Side-chain replacements in a nanobody against ribosomal protein bL17

The starting design is a 124-residue nanobody that sits against bL17, a protein of the large ribosomal subunit, using its framework as well as its three binding loops, the CDRs. All structures and binding outcomes here come from computational prediction, and none has been measured.

Target sequence: MRHRIAHRKLNMPVSHRKALLKSLACSLFINKRIKTSLARAKEAQKIIERIITISKKDDTASRRLAFSYLQSKEAVKALYSEELNPVRERNGGYTRIVKIGPRKGDGAEMAVLELVF

Starting nanobody: QVQLQESGGGLVQAGGSLRLSCATSTHLSSLSYMAWFRQAPGKEREFVAVLRIEEGSTDYANSVKNRFTISRDNAKNTVYLQMNSLKPEDTAVYYCAAIERLSTSSFNRPKTNWGQGTQVTVSS

Predicted complex (target, then binder):
């Protein structure tokens, strides 16, 4: 008897995953920290640190490339702001993930993803 | 709210030295970093140096590397910028900036605290 539901490995279609990661990245640059699942934090961290690396050179080309990832003027403005300058000045280690335990309901492992100043 | 007060600016000849001070109203341990920025007339404010409080690491703008040194005195809740080999292009108002440490129990957006600035003028 076959009644197993096939589950996607990341629990969502590719297009939804891209939209989610973009939203998380925008929120991080605007708010400096976000609370999400550990799995989502780890996935978002990869793209976020690439975007920070792009931003280390502040010119028209780098801002346009950062916008292509973020699709948000507010997030790009935050990324290049004086507030985030200490983050951009690092040589790696731009973000950290702090585990905060399972959430109620489904027990998903939750984390804080934050910029390191 | 953290209050910052710069001092030590002045007029100096090219090649000379000055030391800037930034006193804070709070313990340094409550801050994530302290940094120096500068603004010349008609220009945007630009990064100069940062001291990260917990890890003790520092970074500098390329234009000031090996000439400027940021340091701290925890007992006085003060951060310093030692400026050596000064050039006319270092002429600016120098601002101290800081952000309070984030905590896991608060998701308030961190806010940069700025001092009022101190004028540094380097004559040729």
């Amino acid at each position: 008897m076959r009644h197993r539901i096939a589950h996607r490995k990341l629990n969502m279609p590719v297009s939804h995953r891209k939209a989610l990661l973009k939203s998380l990245a925008c929120s991080l640059f605007i708010n400096k920290r976000i609370k999400t699942s550990l799995a989502r934090a780890k996935e978002a961290q990869k793209i976020i640190e690439r975007i920070i690396t792009i931003s280390k050179k502040d010119d028209t080309a780098s801002r346009r490339l950062a916008f292509s990832y973020l699709q948000s003027k507010e997030a790009v403005k935050a990324l290049y702001s004086e507030e985030l300058n200490p983050v951009r000045e690092r040589n790696g280690g731009y973000t950290r993930i702090v585990k905060i335990g399972p959430r109620k309901g489904d027990g998903a492992e939750m984390a804080v993803l934050e910029l390191v100043f | 709210q953290v209050q910052l007060q710069e001092s030590g600016g002045g007029l100096v000849q090219a090649g000379g030295s000055l030391r800037l001070s930034c006193a804070t109203s709070t313990h340094l341990s409550s801050l994530s970093y302290m940094a120096w920025f500068r603004q010349a007339p008609g220009k945007e404010r630009e990064f100069v140096a940062v001291l990260r409080i917990e890890e003790g690491s520092t970074d500098y703008a390329n234009s000031v590397k090996n000439r400027f040194t940021i340091s701290r005195d925890n007992a006085k809740n003060t951060v310093y910028l030692q400026m050596n080999s000064l050039k006319p292009e270092d002429t600016a108002v120098y601002y101290c900036a800081a952000i309070e440490r984030l905590s896991t129990s608060s998701f308030n957006r961190p806010k940069t605290n700025w001092g009022q600035g101190t004028q540094v003028t380097v004559s040729s």

Residues are numbered sequentially along each chain, without an antibody numbering scheme. The binder's framework residues Phe37, Arg45, Phe47 and Trp114 rest on a helical stretch of the target carrying Glu82, Asn85 and Glu89. Binder Tyr33, Arg52 and Glu55 gather around target Pro86, Arg90 and Phe117, while CDR3 lies across the strands near target Arg33. Each variant makes one replacement in the incumbent, the best design so far, and is compared with it.

Glu55Leu replaces a CDR2 glutamate that forms a salt bridge with target Arg90. Predicted binding weakens sharply, and the starting design stays. The variant has no reliable placement on the target, so its contacts cannot be read, but losing the charge pair is a plausible cause.

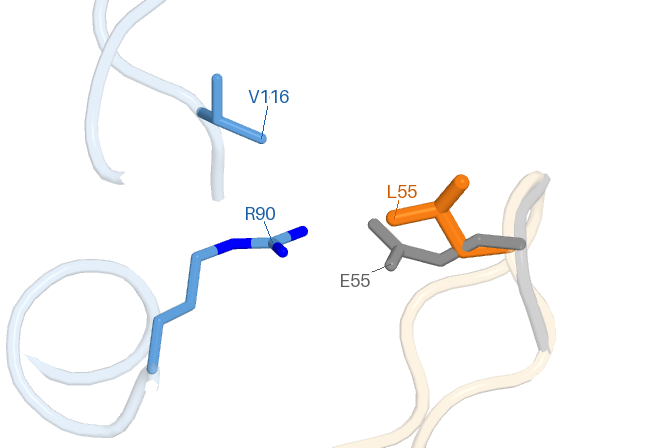
Glu55Leu overlaid on the earlier pose near target Arg90 and Val116, with the old side chain gray, the new one orange and target residues blue. Throughout, dashed lines are the polar contacts of just the one model drawn; the text goes by what most predictions agree on, which may be fewer bonds.

Phe107Tyr adds a hydroxyl to a CDR3 ring that lies against target Arg33, Ile34, Lys35 and Val112. This is predicted to weaken binding. Tyrosine keeps only Lys35 of those partners and picks up target Ile100, suggesting that the ring shifts to accommodate its polar tip.

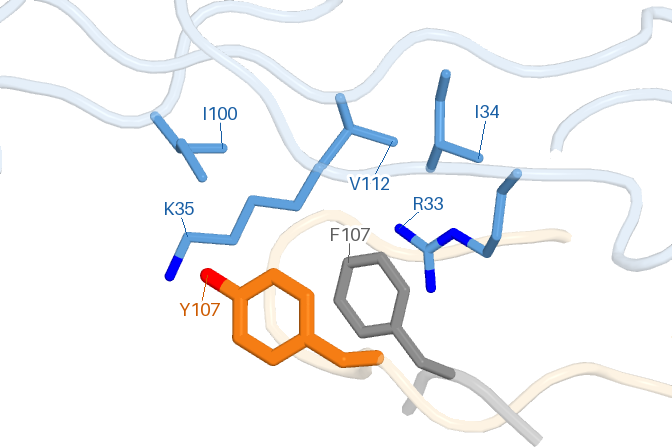
Phe107Tyr with target Arg33, Ile34, Lys35, Ile100 and Val112.

Val50Glu puts an acid in CDR2 where valine just grazes target Pro86. The result is a large loss of predicted binding. No dependable complex emerges, perhaps because a charge is costly to bury beside proline and near the acidic target Glu89.

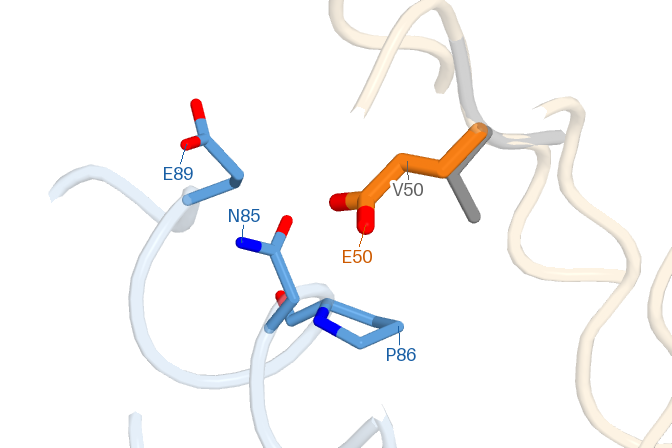
Val50Glu overlaid on the earlier pose, with target Asn85, Pro86 and Glu89.

Tyr33Glu exchanges the CDR1 ring that rests on target Pro86 and Phe117 for a carboxylate. Binding is predicted to be much weaker, and the binder's placement becomes uncertain. Proline and phenylalanine offer nonpolar faces that suit an aromatic partner, and glutamate probably cannot cover them.

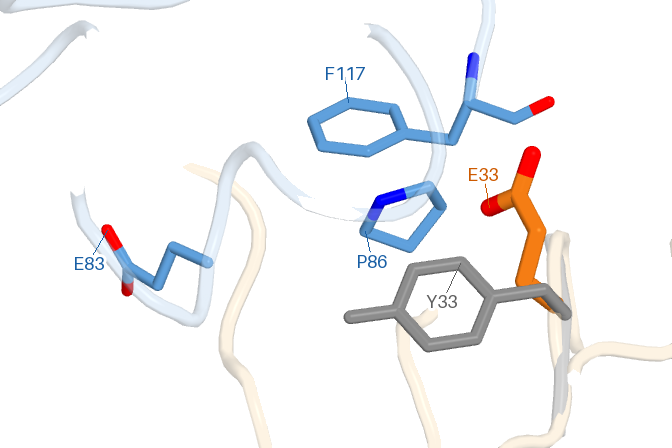
Tyr33Glu overlaid on the earlier pose, with target Glu83, Pro86 and Phe117.

Glu55Asp shortens the acid paired with target Arg90 by one carbon. Predicted binding falls steeply, with no trustworthy pose to inspect. Since both leucine and aspartate fare badly, the position seems to need glutamate's reach together with its charge.

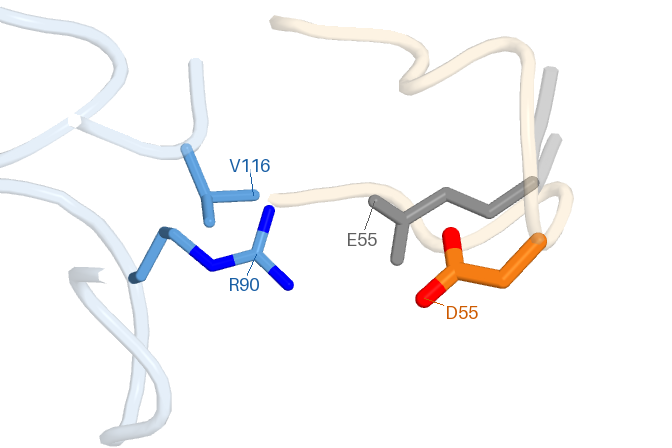
Glu55Asp with target Arg90 and Val116.

Thr104Arg lengthens a CDR3 residue that only brushes target Arg33 and Val98. It is predicted to strengthen binding greatly, and this variant becomes the incumbent. The arginine lies along target Val98 and forms a salt bridge with Glu114, gains that apparently outweigh the nearby positive charge of target Arg96. Elsewhere, binder Tyr33 gains a hydrogen bond to the backbone of target Glu83, binder Ile99 meets that same glutamate, and binder Leu102 reaches target Phe117. Part of the benefit may therefore come from closer seating overall.

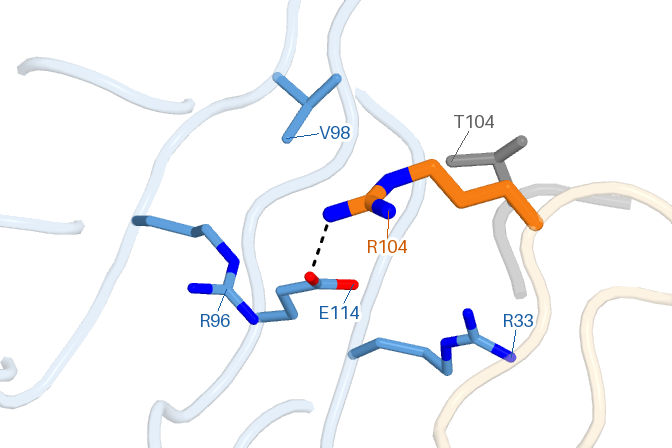
Thr104Arg with target Arg33, Arg96, Val98 and Glu114.

Ile99Arg introduces a charge at a CDR3 position that now touches target Glu83 and Phe117. Modelled binding weakens greatly. The nanobody adopts a different pose, in which the arginine hydrogen-bonds to target Asn85 and pairs with Glu89, close to Arg88. A new salt bridge apparently does not repay the loss of the arrangement that isoleucine supports.

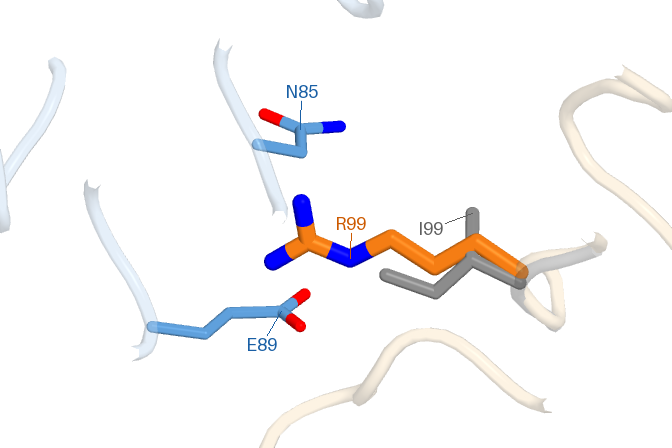
Ile99Arg with target Asn85 and Glu89, the earlier binder overlaid on the new pose.

Arg52Lys alters a CDR2 residue that hydrogen-bonds to the backbone of target Pro86 and Phe117 and leans against Phe117 and the like-charged Arg90. The prediction is for far weaker binding, without a settled pose. Lysine keeps the charge, so what matters is probably arginine's flat guanidinium group, which can donate several hydrogen bonds while stacking against its neighbours.

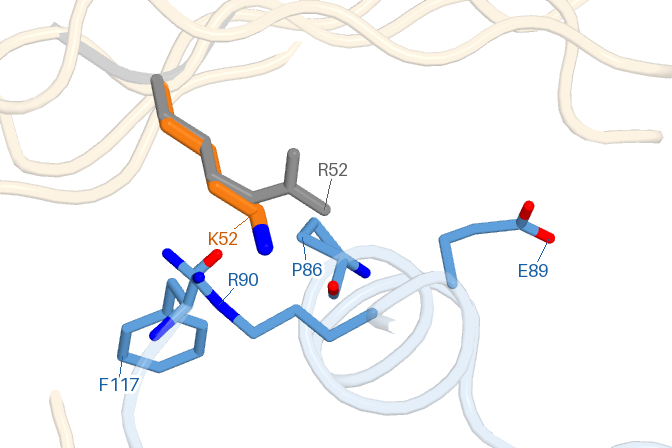
Arg52Lys overlaid on the earlier pose, with target Pro86, Glu89, Arg90 and Phe117.

Phe107Ile substitutes a branched aliphatic group for the ring spanning target Arg33, Ile34, Lys35 and Val112. This weakens predicted binding severely. Isoleucine touches only Lys35, and although other CDR3 residues gain contacts, binder Tyr33 and Ile99 lose theirs with target Glu83. Taken with the tyrosine variant, this suggests that the patch prefers a broad, wholly nonpolar ring.

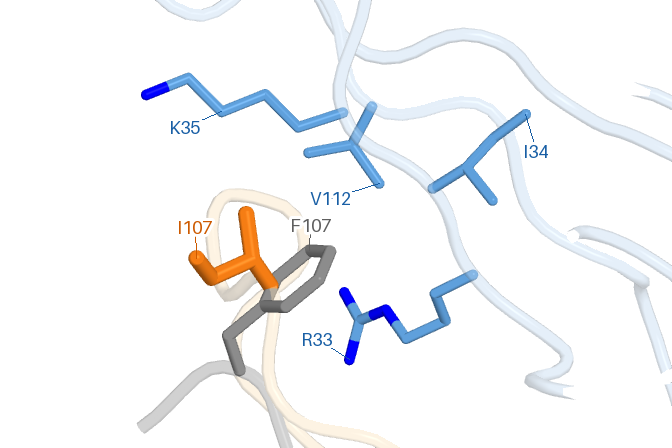
Phe107Ile with target Arg33, Ile34, Lys35 and Val112.

Arg104Tyr replaces the arginine that touches target Val98 and pairs with Glu114. Predicted binding is essentially unchanged, and the incumbent keeps arginine. Tyrosine lies against target Arg33, Val98, Val112 and Glu114, hydrogen-bonding to the last. Wider packing and a neutral hydrogen bond seem able to stand in for the salt bridge.

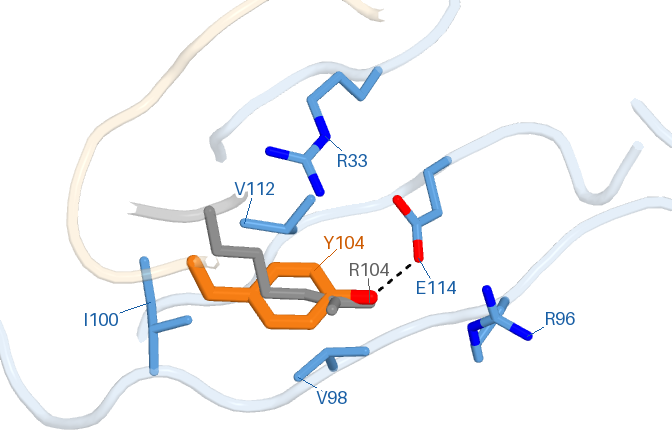
Arg104Tyr with target Arg33, Arg96, Val98, Ile100, Val112 and Glu114.

Leu102Thr places a smaller, polar residue where a CDR3 leucine meets target Arg33, Glu114 and Phe117. A large drop in predicted binding follows. Threonine finds no lasting contact, the pose shifts, and binder Tyr33, Val50 and Ile99 lose contacts with the helical stretch. The leucine may help hold the whole binder in register.

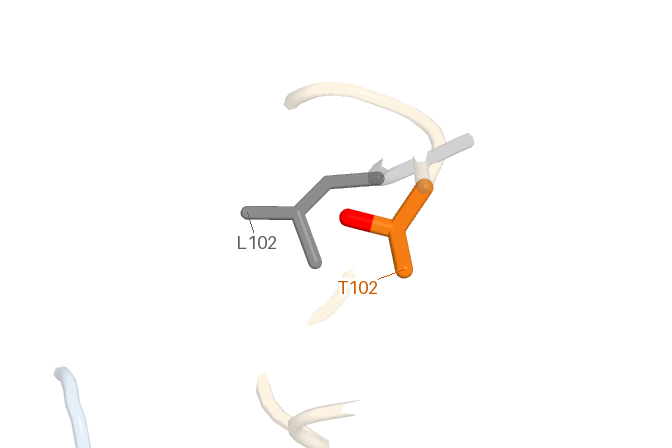
Leu102Thr, the earlier binder overlaid on the new pose, with no target residue near enough to draw.

Leu102Val keeps the position hydrophobic but shortens the side chain lying among those same three target residues. It too is predicted to weaken binding greatly. Valine retains only target Arg33, and the same helical contacts disappear despite gains by binder Phe37 and Pro110. Hydrophobicity without leucine's length appears insufficient.

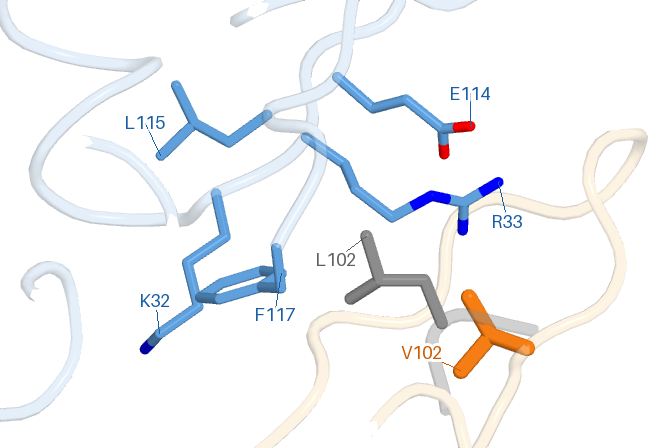
Leu102Val with target Lys32, Arg33, Glu114, Leu115 and Phe117.

Thr112Val swaps a hydroxyl for a methyl in CDR3, where the binder's threonine touches target Glu83 and hydrogen-bonds to it through both backbone and side chain. Predicted binding strengthens, and the variant becomes the incumbent, carrying Arg104 with it. Valine keeps the packing and the backbone bond. The lost hydroxyl bond may have been worth little, because polar groups must give up water to pair, and valine fills nearly the same space without that cost.

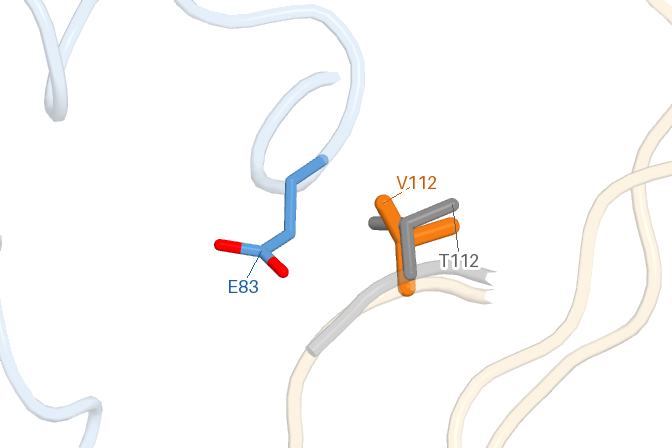
Thr112Val with target Glu83.

Arg109Glu reverses the charge of a CDR3 residue that rests on target Asn31 in the incumbent. Binding is expected to weaken drastically, and no convincing pose remains. The arginine has no salt bridge to lose, so its contacts do not explain the size of the effect.

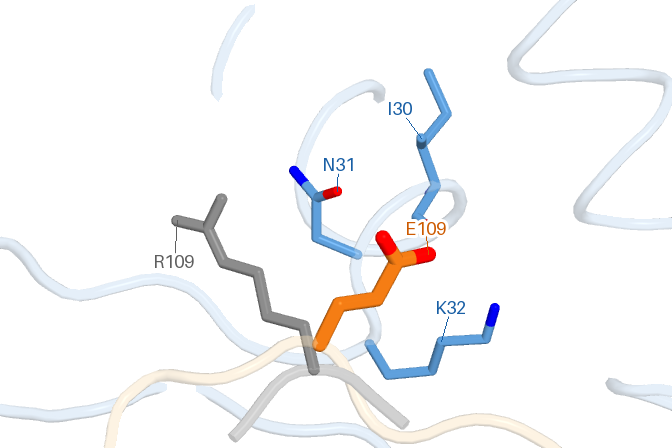
Arg109Glu with target Ile30, Asn31 and Lys32.

Leu102His brings a polar ring to the leucine's place beside target Arg33, Glu114 and Phe117. The computed effect is weaker binding. Histidine touches target Lys32 and Arg33 instead, and binder Arg104 comes away from target Val98. All three replacements of this leucine give up target Glu114 and Phe117, which points to the value of spanning them.

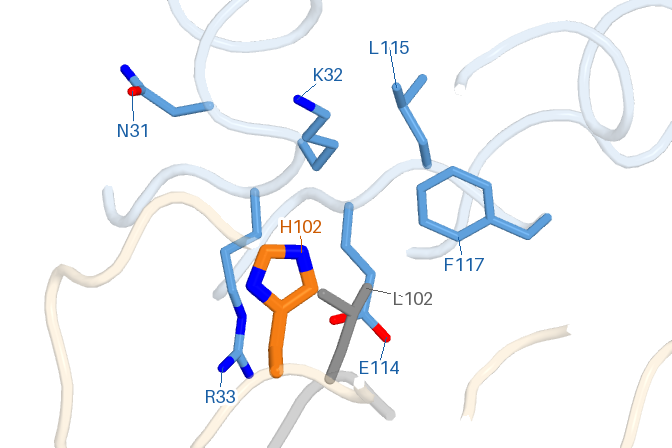
Leu102His with target Asn31, Lys32, Arg33, Glu114, Leu115 and Phe117.

Leu31Phe enlarges a CDR1 residue that has no persistent contact with the target. Predicted binding stays about level, so the incumbent stands. Some contacts rearrange elsewhere, but phenylalanine also fails to engage the target, which probably explains the indifference.

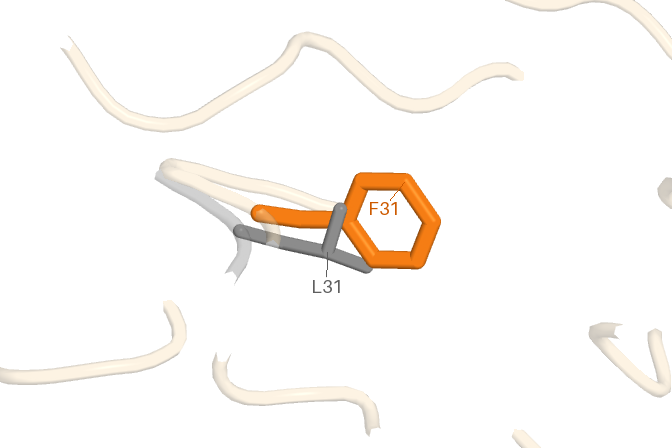
Leu31Phe, with no target residue near enough to draw.

The best design overall carries Thr104Arg and Thr112Val. It is predicted to bind much more strongly than the starting nanobody, and its interface is modelled with confidence.

Final nanobody: QVQLQESGGGLVQAGGSLRLSCATSTHLSSLSYMAWFRQAPGKEREFVAVLRIEEGSTDYANSVKNRFTISRDNAKNTVYLQMNSLKPEDTAVYYCAAIERLSRSSFNRPKVNWGQGTQVTVSS

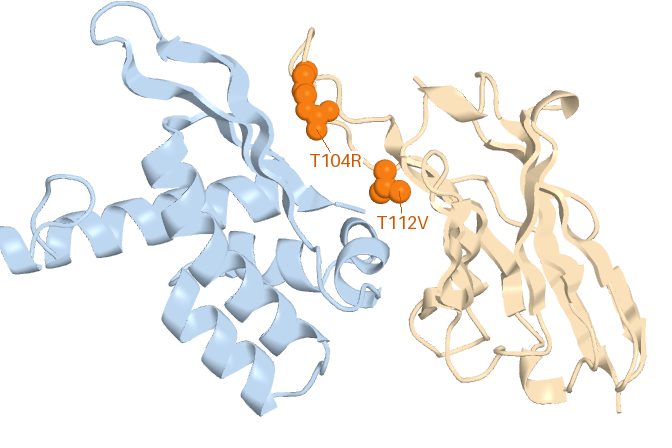
The final complex, with the target pale blue, the binder pale orange and the side chains from Thr104Arg and Thr112Val as orange spheres.

Around target Pro86, Arg90 and Phe117, the predictions favor a binder with an aromatic ring at 33, arginine at 52, a full-length glutamate at 55 and nonpolar residues at 50 and 99. On the target's strands they favor leucine at binder position 102, phenylalanine at 107 and a long residue at 104, arginine or tyrosine, that covers target Val98 and bonds to Glu114. Beside target Glu83, they prefer valine to threonine at binder position 112.

They disfavor an acid at binder positions 33, 50 or 109, arginine at 99, and shorter or more polar residues at 102. Even close chemical relatives lose predicted binding at 52, 55, 102 and 107, where this target appears to want a particular length and shape as well as a suitable charge or polarity.